A helical valine sat in the middle of the site, with three side chains of the starting binder resting on it. The target was 3-hydroxyacyl-ACP dehydratase from Fulvivirga, and the binder a 65-residue miniprotein. All structures and outcomes here were computed rather than measured, so effects on binding are best read as informed guesses.

Target: MSMLKGNLYTLGKVVQPEVGHYMVNVSLNVDHDIFKGHFPQQPVLPGVCLLEILKEIISQETGKSWFMSEGVNIKYVKLVDPTKDAQLKFDILTKEVPKGLAATASTFLDNGEVNFKFKGLFELK

Starting binder: SNGYFSAKYLIDLFEDAAPHIKPKNREKAKKALDKILAKGPERVSARDFRKGIEIIVKGLAAPGN

The predicted pose of the binder on its target:
Amino acid sequence: MSMLKGNLYTLGKVVQPEVGHYMVNVSLNVDHDIFKGHFPQQPVLPGVCLLEILKEIISQETGKSWFMSEGVNIKYVKLVDPTKDAQLKFDILTKEVPKGLAATASTFLDNGEVNFKFKGLFELK
Amino acid sequence: SNGYFSAKYLIDLFEDAAPHIKPKNREKAKKALDKILAKGPERVSARDFRKGIEIIVKGLAAPGN
């Protein structure tokens, strides 16, 4: 069951140029309570949401329930202000490995700048 | 490859998210995370890290009161 999909965000059409490579636009719901935190001057997407969205996309596209079992390199390069950057482009490359699914991903703002980079491992729930 | 998740990283994720969690749900999430972290190690098992993420995200997504 997805905790954030259809609530915090919606997915555009997933493009799969080759097996295990997923490209998709994520549209943030700018009115979501998550963005109305204690300090209204900081309406930013929490980093944990990027991790969860990534897991939800991979789980949807593979039809399997995954969880992140290893983080190799996880970078939060830029803050996401949903009032300015309500669209995020996810570019996800996966490869089957003995323990599960190795994944690398980058997330891009509308201006093409990278906001989030991920390298890690997913295993079946 | 570095196959670790640490208690520190899970705490950092929680602290980043906490201002976006309503106070009542924040206290609940912190209490649940403390139980995971009370198992003690610098490293958090992949299973416990998953539970930690679920606790944080559930706190963010929970309806107010």
């Amino acid at each position: 069951m997805s905790m954030l999909k259809g609530n915090l965000y919606t997915l555009g059409k997933v493009v799969q140029p080759e097996v295990g490579h997923y490209m998709v636009n994520v549209s943030l719901n700018v009115d979501h309570d998550i963005f109305k935190g204690h300090f209204p001057q900081q309406p930013v997407l929490p980093g944990v949401c990027l991790l969860e969205i990534l897991k939800e996309i991979i789980s949807q596209e593979t039809g399997k329930s995954w969880f992140m079992s290893e983080g190799v390199n996880i970078k939060y390069v830029k803050l996401v202000d949903p009032t300015k950057d309500a669209q995020l482009k996810f570019d996800i490359l996966t490869k089957e490995v003995p323990k599960g699914l190795a994944a690398t991903a980058s997330t891009f703002l509308d201006n093409g700048e990278v906001n989030f980079k991920f390298k890690g491992l997913f295993e079946l729930k | 490859s570095n196959g670790y998740f640490s208690a520190k990283y899970l705490i950092d994720l929680f602290e980043d998210a906490a201002p976006h969690i309503k106070p009542k749900n924040r206290e609940k999430a912190k209490k649940a995370l403390d139980k995971i972290l009370a198992k003690g190690p610098e490293r958090v098992s992949a299973r416990d890290f998953r539970k930690g993420i679920e606790i944080i995200v559930k706190g963010l997504a929970a309806p107010g009161n």

That valine was Val48, covered by binder Leu13 from helix 1 and by Ile53 and Ile56 from helix 3. Binder Phe5, on strand 1, lay along target Met68 to Gly71. This design began as the current lead.

## Candidate 1: V57Q

Grafting V57Q onto the current lead greatly loosened its predicted grip on the target. Binder Val57, in helix 3, had nestled against target Met3, Leu4 and Glu52; with glutamine, no reliable pose emerged. A longer, polar side chain probably suited this largely greasy patch poorly.

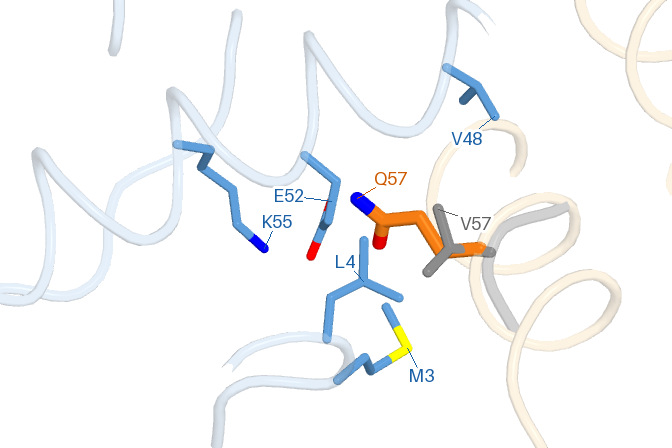
V57Q overlaid on the earlier pose, with the old side chain gray, the new one orange, and target Met3, Leu4, Val48, Glu52 and Lys55 blue. Here and below, any dashes link polar atoms that lie close in one sampled model; some don't hold up in repeat predictions, and the text doesn't count them.

## Candidate 2: F49V

F49V appeared to impair predicted binding. Binder Phe49, in helix 3, had only grazed target Met68, and valine found no lasting partner. Binder Leu13, Ala46 and Ile53 lost contacts with target Leu51, Ser69 and Val48 respectively, suggesting that the ring had braced its neighbours.

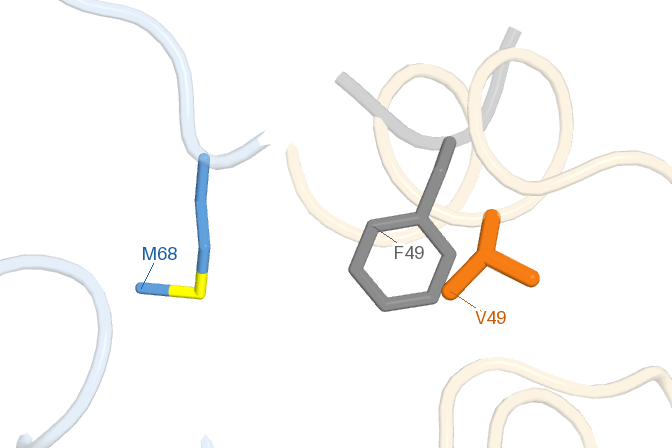
F49V beside target Met68.

## Candidate 3: F49Y

Our model suggested that F49Y severely hindered recognition of the target. The binder adopted a different pose, with tyrosine brushing target Val48 and Leu51 instead of Met68. The added hydroxyl may have been hard to accommodate in nonpolar surroundings.

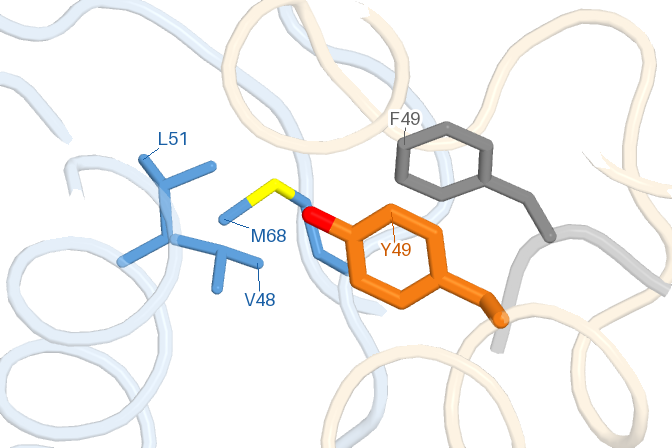
F49Y with target Val48, Leu51 and Met68.

## Candidate 4: V57D

Putting V57D into the current lead sharply weakened its modelled grip. Valine's packing against target Met3, Leu4 and Glu52 gave way to an uncertain placement. Aspartate presumably covered the nonpolar pair badly and brought a like charge near Glu52.

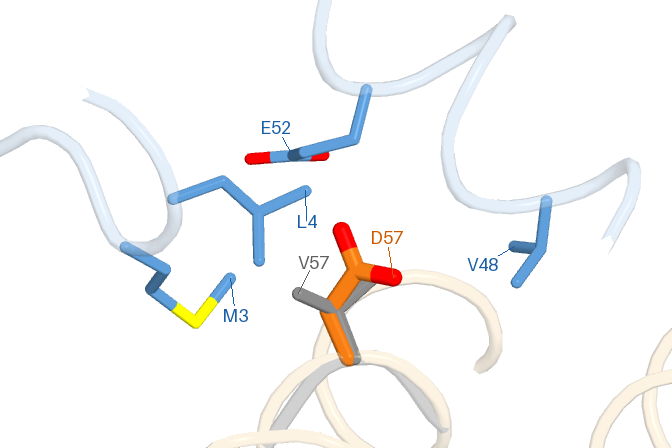
V57D overlaid on the earlier pose, with target Met3, Leu4, Val48 and Glu52.

## Candidate 5: E54L

E54L appeared to impair computed binding badly. Binder Glu54, in helix 3, had leaned on target Met3, which leucine scarcely reached despite being more hydrophobic. Binder Pro19 gained contact with target Phe39. These small shifts did not explain so large a loss.

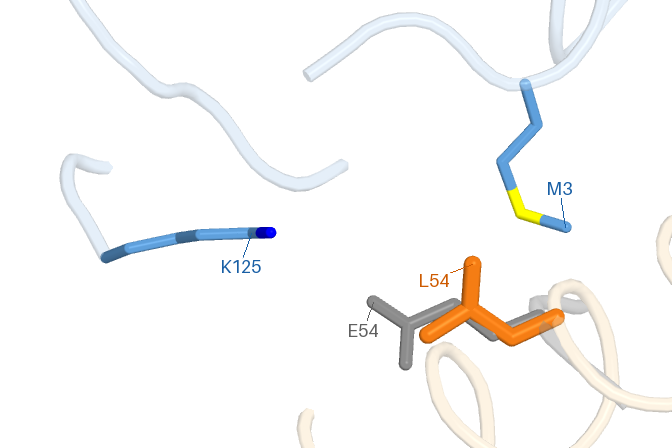
E54L with target Met3 and Lys125.

## Candidate 6: Y9N

Our model suggested that Y9N hindered recognition. Binder Tyr9, in helix 1, had rested on target Ile74 and hydrogen-bonded to target Tyr76. Asparagine kept neither contact, probably being too short and polar to replace the ring, and new contacts elsewhere did not compensate.

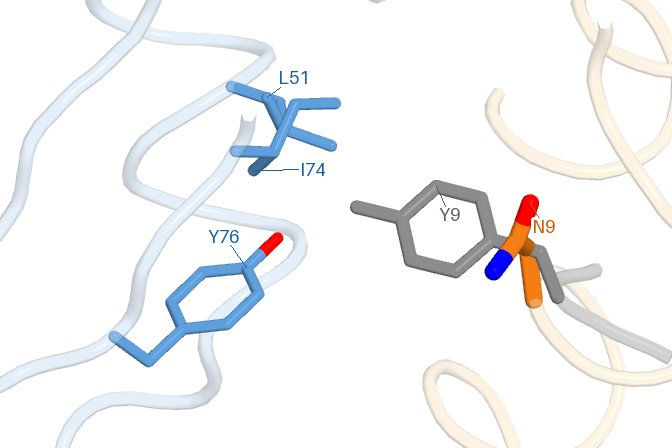
Y9N with target Leu51, Ile74 and Tyr76.

## Candidate 7: L13Y

Grafting L13Y onto the current lead greatly loosened its expected hold. Binder Leu13 had fitted against target Val48 and Leu51, whereas the tyrosine variant could not be placed with confidence. This central hydrophobic spot likely lacked room for a hydroxyl-bearing ring.

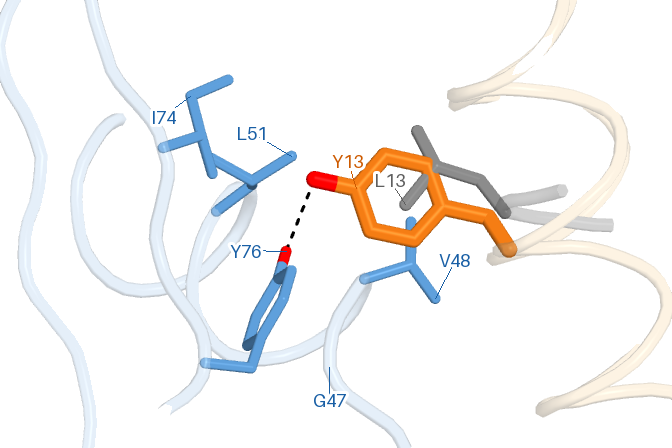
L13Y with target Gly47, Val48, Leu51, Ile74 and Tyr76.

## Candidate 8: A17L

A17L appeared to damage predicted binding severely. Binder Ala17, in helix 1, had just brushed target Pro46 and Val48, and leucine left no dependable pose. The light contact may have marked a gap only wide enough for a methyl group.

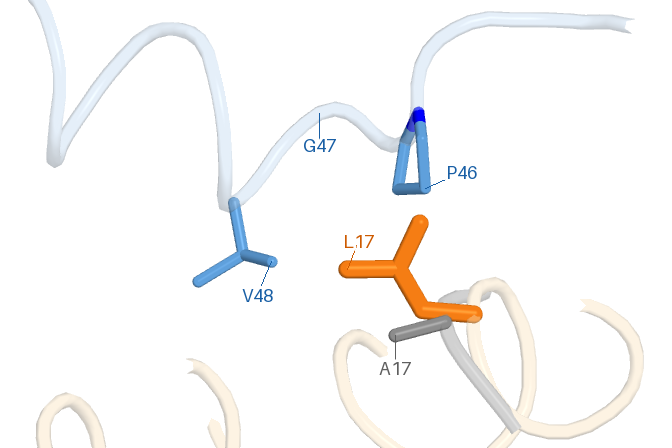
A17L overlaid on the earlier pose, with target Pro46, Gly47 and Val48.

## Candidate 9: V57E

Our model suggested that V57E strongly hindered recognition. Again, replacing the valine facing target Met3, Leu4 and Glu52 left the pose unresolved. Since neutral glutamine had fared as badly as both acids, losing a compact hydrophobic group seemed a better explanation than repulsion alone.

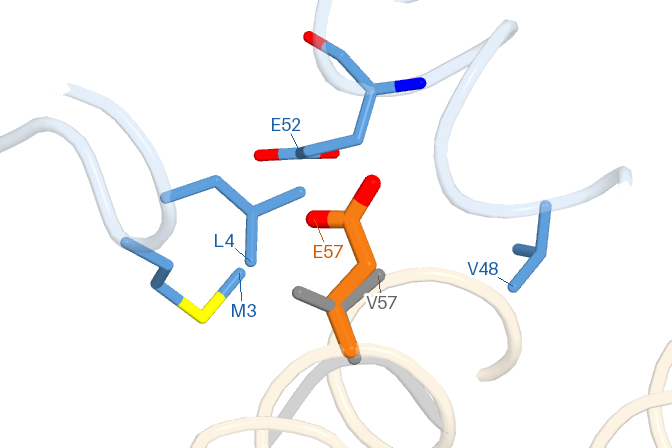
V57E overlaid on the earlier pose, with target Met3, Leu4, Val48 and Glu52.

## Candidate 10: S1K

Adding S1K to the current lead left its predicted grip about the same, and the change was not kept. The binder's terminal serine had skimmed target Glu70; lysine skimmed both Glu70 and Lys99. No salt bridge formed, perhaps because the chain end was mobile.

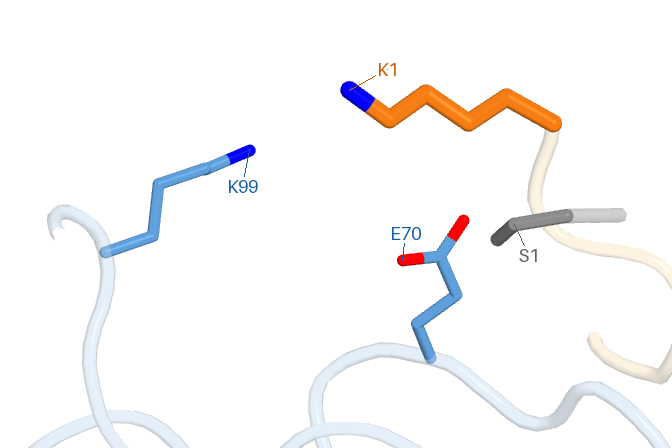
S1K with target Glu70 and Lys99, the old binder overlaid on the new pose.

## Candidate 11: R50V

R50V appeared to impair modelled binding heavily. Binder Arg50, in helix 3, had lain against target Phe67 and Lys125, close to the lysine's like charge. Valine removed that repulsion, yet yielded no trustworthy pose. A branched, nonpolar group was possibly a poor match for this charged area.

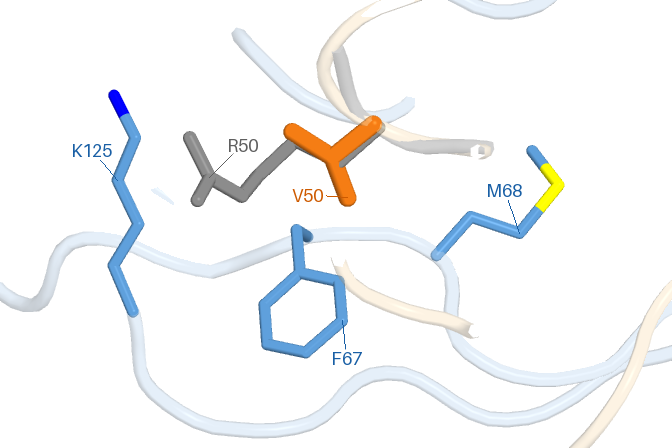
R50V overlaid on the earlier pose, with target Phe67, Met68 and Lys125.

## Candidate 12: A46L

Our model suggested that A46L greatly hindered recognition. Binder Ala46, in helix 3, had touched target Ser69, and leucine reached Phe67 as well. Binder Pro19 lost its backbone hydrogen bond to target His38, but that had also happened harmlessly with S1K. The contacts left the result unexplained.

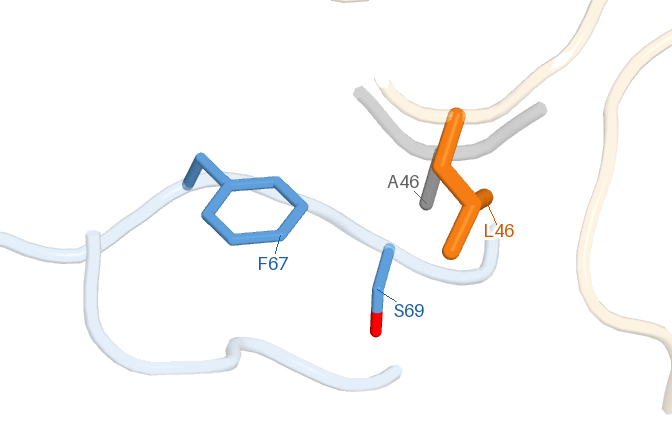
A46L with target Phe67 and Ser69.

## Candidate 13: F49W

Grafting F49W onto the current lead drastically loosened its computed grip. Tryptophan, like phenylalanine, only grazed target Met68, so direct contact offered no explanation. With smaller, more polar and larger replacements all losing, the position seemed to need phenylalanine's particular shape.

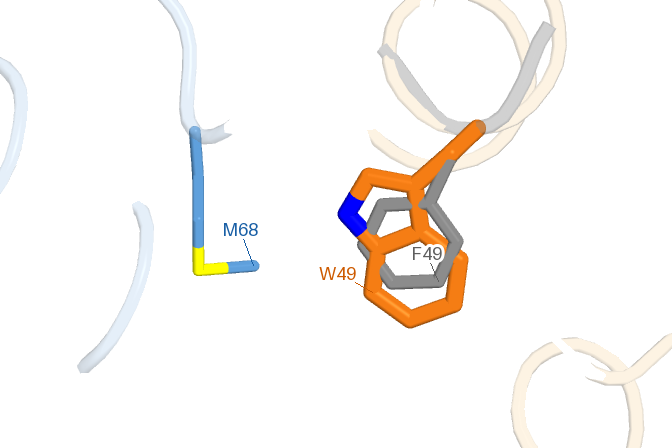
F49W beside target Met68.

## Candidate 14: L60Y

L60Y appeared to weaken predicted binding greatly. Binder Leu60, late in helix 3, had covered target Ile34 and Pro46; with tyrosine, the binder found no convincing placement. This nonpolar pair probably suited an aliphatic side chain better than a long, polar-tipped ring.

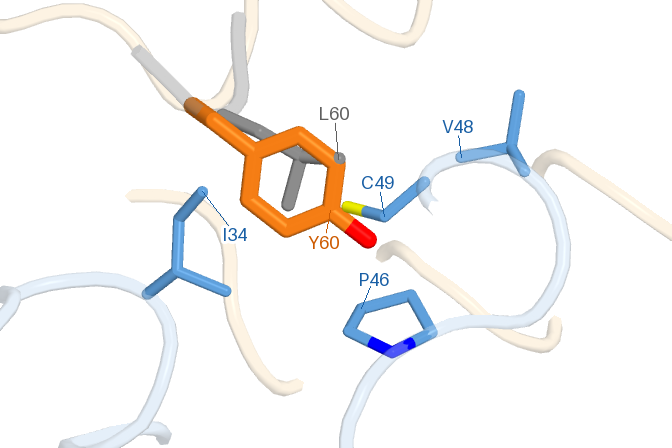
L60Y overlaid on the earlier pose, with target Ile34, Pro46, Val48 and Cys49.

## Candidate 15: I56F

Our model suggested that I56F severely hindered recognition. Binder Ile56 had pressed on target Val48, which phenylalanine hardly met. Both residues are hydrophobic, so shape was the likelier problem. A new contact between binder Lys58 and target Met3 did not offset it.

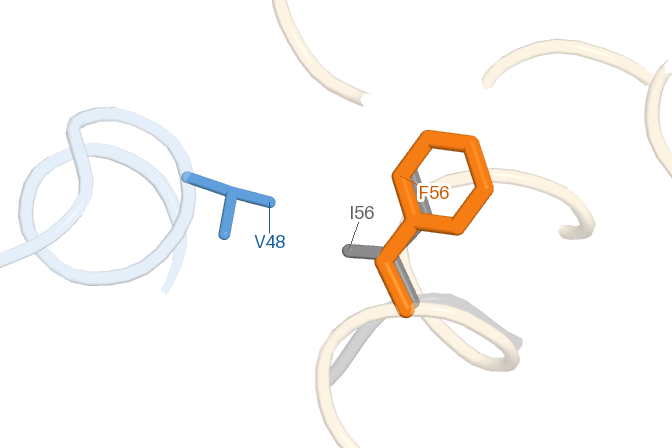
I56F beside target Val48.

## Candidate 16: Y9F

Grafting Y9F onto the current lead improved its predicted grip, and the change was carried forward. The ring stayed on target Ile74 and traded its hydrogen bond to Tyr76 for packing. Together with Y9N, this implied that the ring mattered more than the hydroxyl. Among other shifts, binder His20 gained contact with target Phe39 and a hydrogen bond to the Val44 backbone, while binder Pro19 lost its bond to target His38.

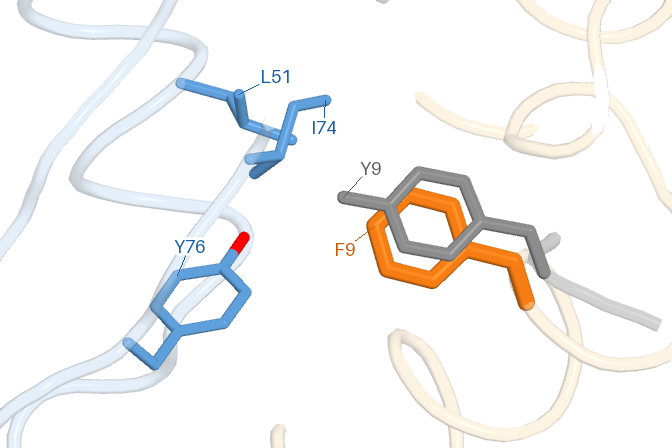
Y9F with target Leu51, Ile74 and Tyr76.

## Candidate 17: R50D

R50D appeared to improve predicted binding, and it joined Y9F in the current lead. Where arginine had held a positive charge near target Lys125, aspartate formed salt bridges with both Lys55 and Lys125 and still touched Phe67. Binder Ala46 and Arg47 also settled against target Phe67. Given the loss with valine, the gain probably came from supplying the opposite charge, beyond merely removing a repulsion.

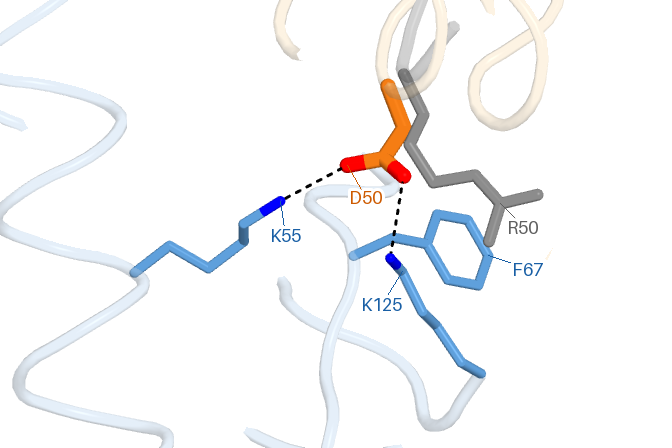
R50D with target Lys55, Phe67 and Lys125.

## Candidate 18: I56L

Our model suggested that I56L had little effect on recognition, so isoleucine stayed. Leucine preserved the packing against target Val48 that phenylalanine had largely lost, consistent with a need for a medium-sized aliphatic side chain.

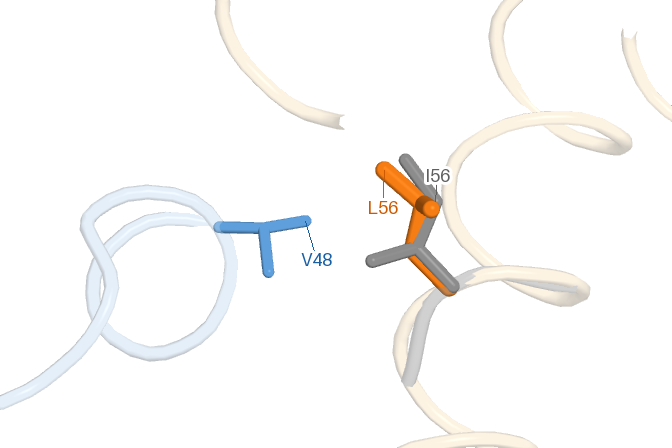
I56L beside target Val48.

## Candidate 19: G64L

Adding G64L to the current lead left its modelled grip essentially unchanged, and glycine stayed. Binder Gly64, in the terminal loop, had brushed target Asp33. Leucine made no consistent contact, apparently finding no hydrophobic surface within reach.

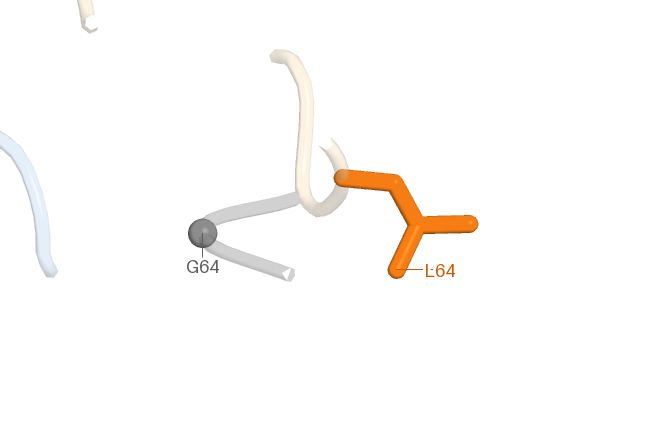
G64L with the old binder overlaid on the new pose and no target residue near enough to draw.

## The final design

The best design carried Y9F+R50D and was predicted to bind far better than the start.

Final binder: SNGYFSAKFLIDLFEDAAPHIKPKNREKAKKALDKILAKGPERVSARDFDKGIEIIVKGLAAPGN

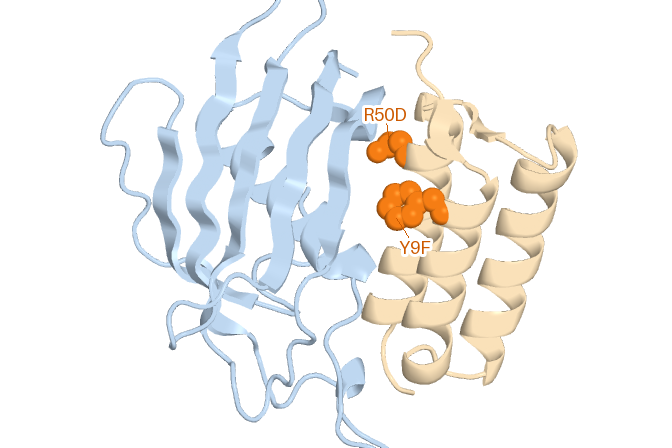
The whole final complex, target pale blue and binder pale orange, with the side chains of Y9F+R50D as orange spheres.

The predictions favored a closely fitted aliphatic centre: binder Leu13, Ile53 and Ile56 around target Val48, binder Val57 against target Met3 and Leu4, and binder Leu60 over target Ile34 and Pro46. Leucine served equally at position 56.

Around that centre, they favored phenylalanine at binder position 9, which kept its contact with target Ile74 in the final complex, though not with Tyr76. They also favored phenylalanine at 49, beside target Met68, and aspartate at 50, pairing with target Lys55 and Lys125. Binder Phe5 and His20 made broad contacts but, like Ile53, were never varied.

The binder changes to avoid, by these predictions, were polar or acidic residues at 57, aromatic rings at 13, 56 and 60, asparagine at 9, valine at 50, and leucine in place of Ala17, Ala46 or Glu54. Added bulk never improved predicted binding, even where contact looked sparse; the gains came from a plain aromatic ring and a matched charge.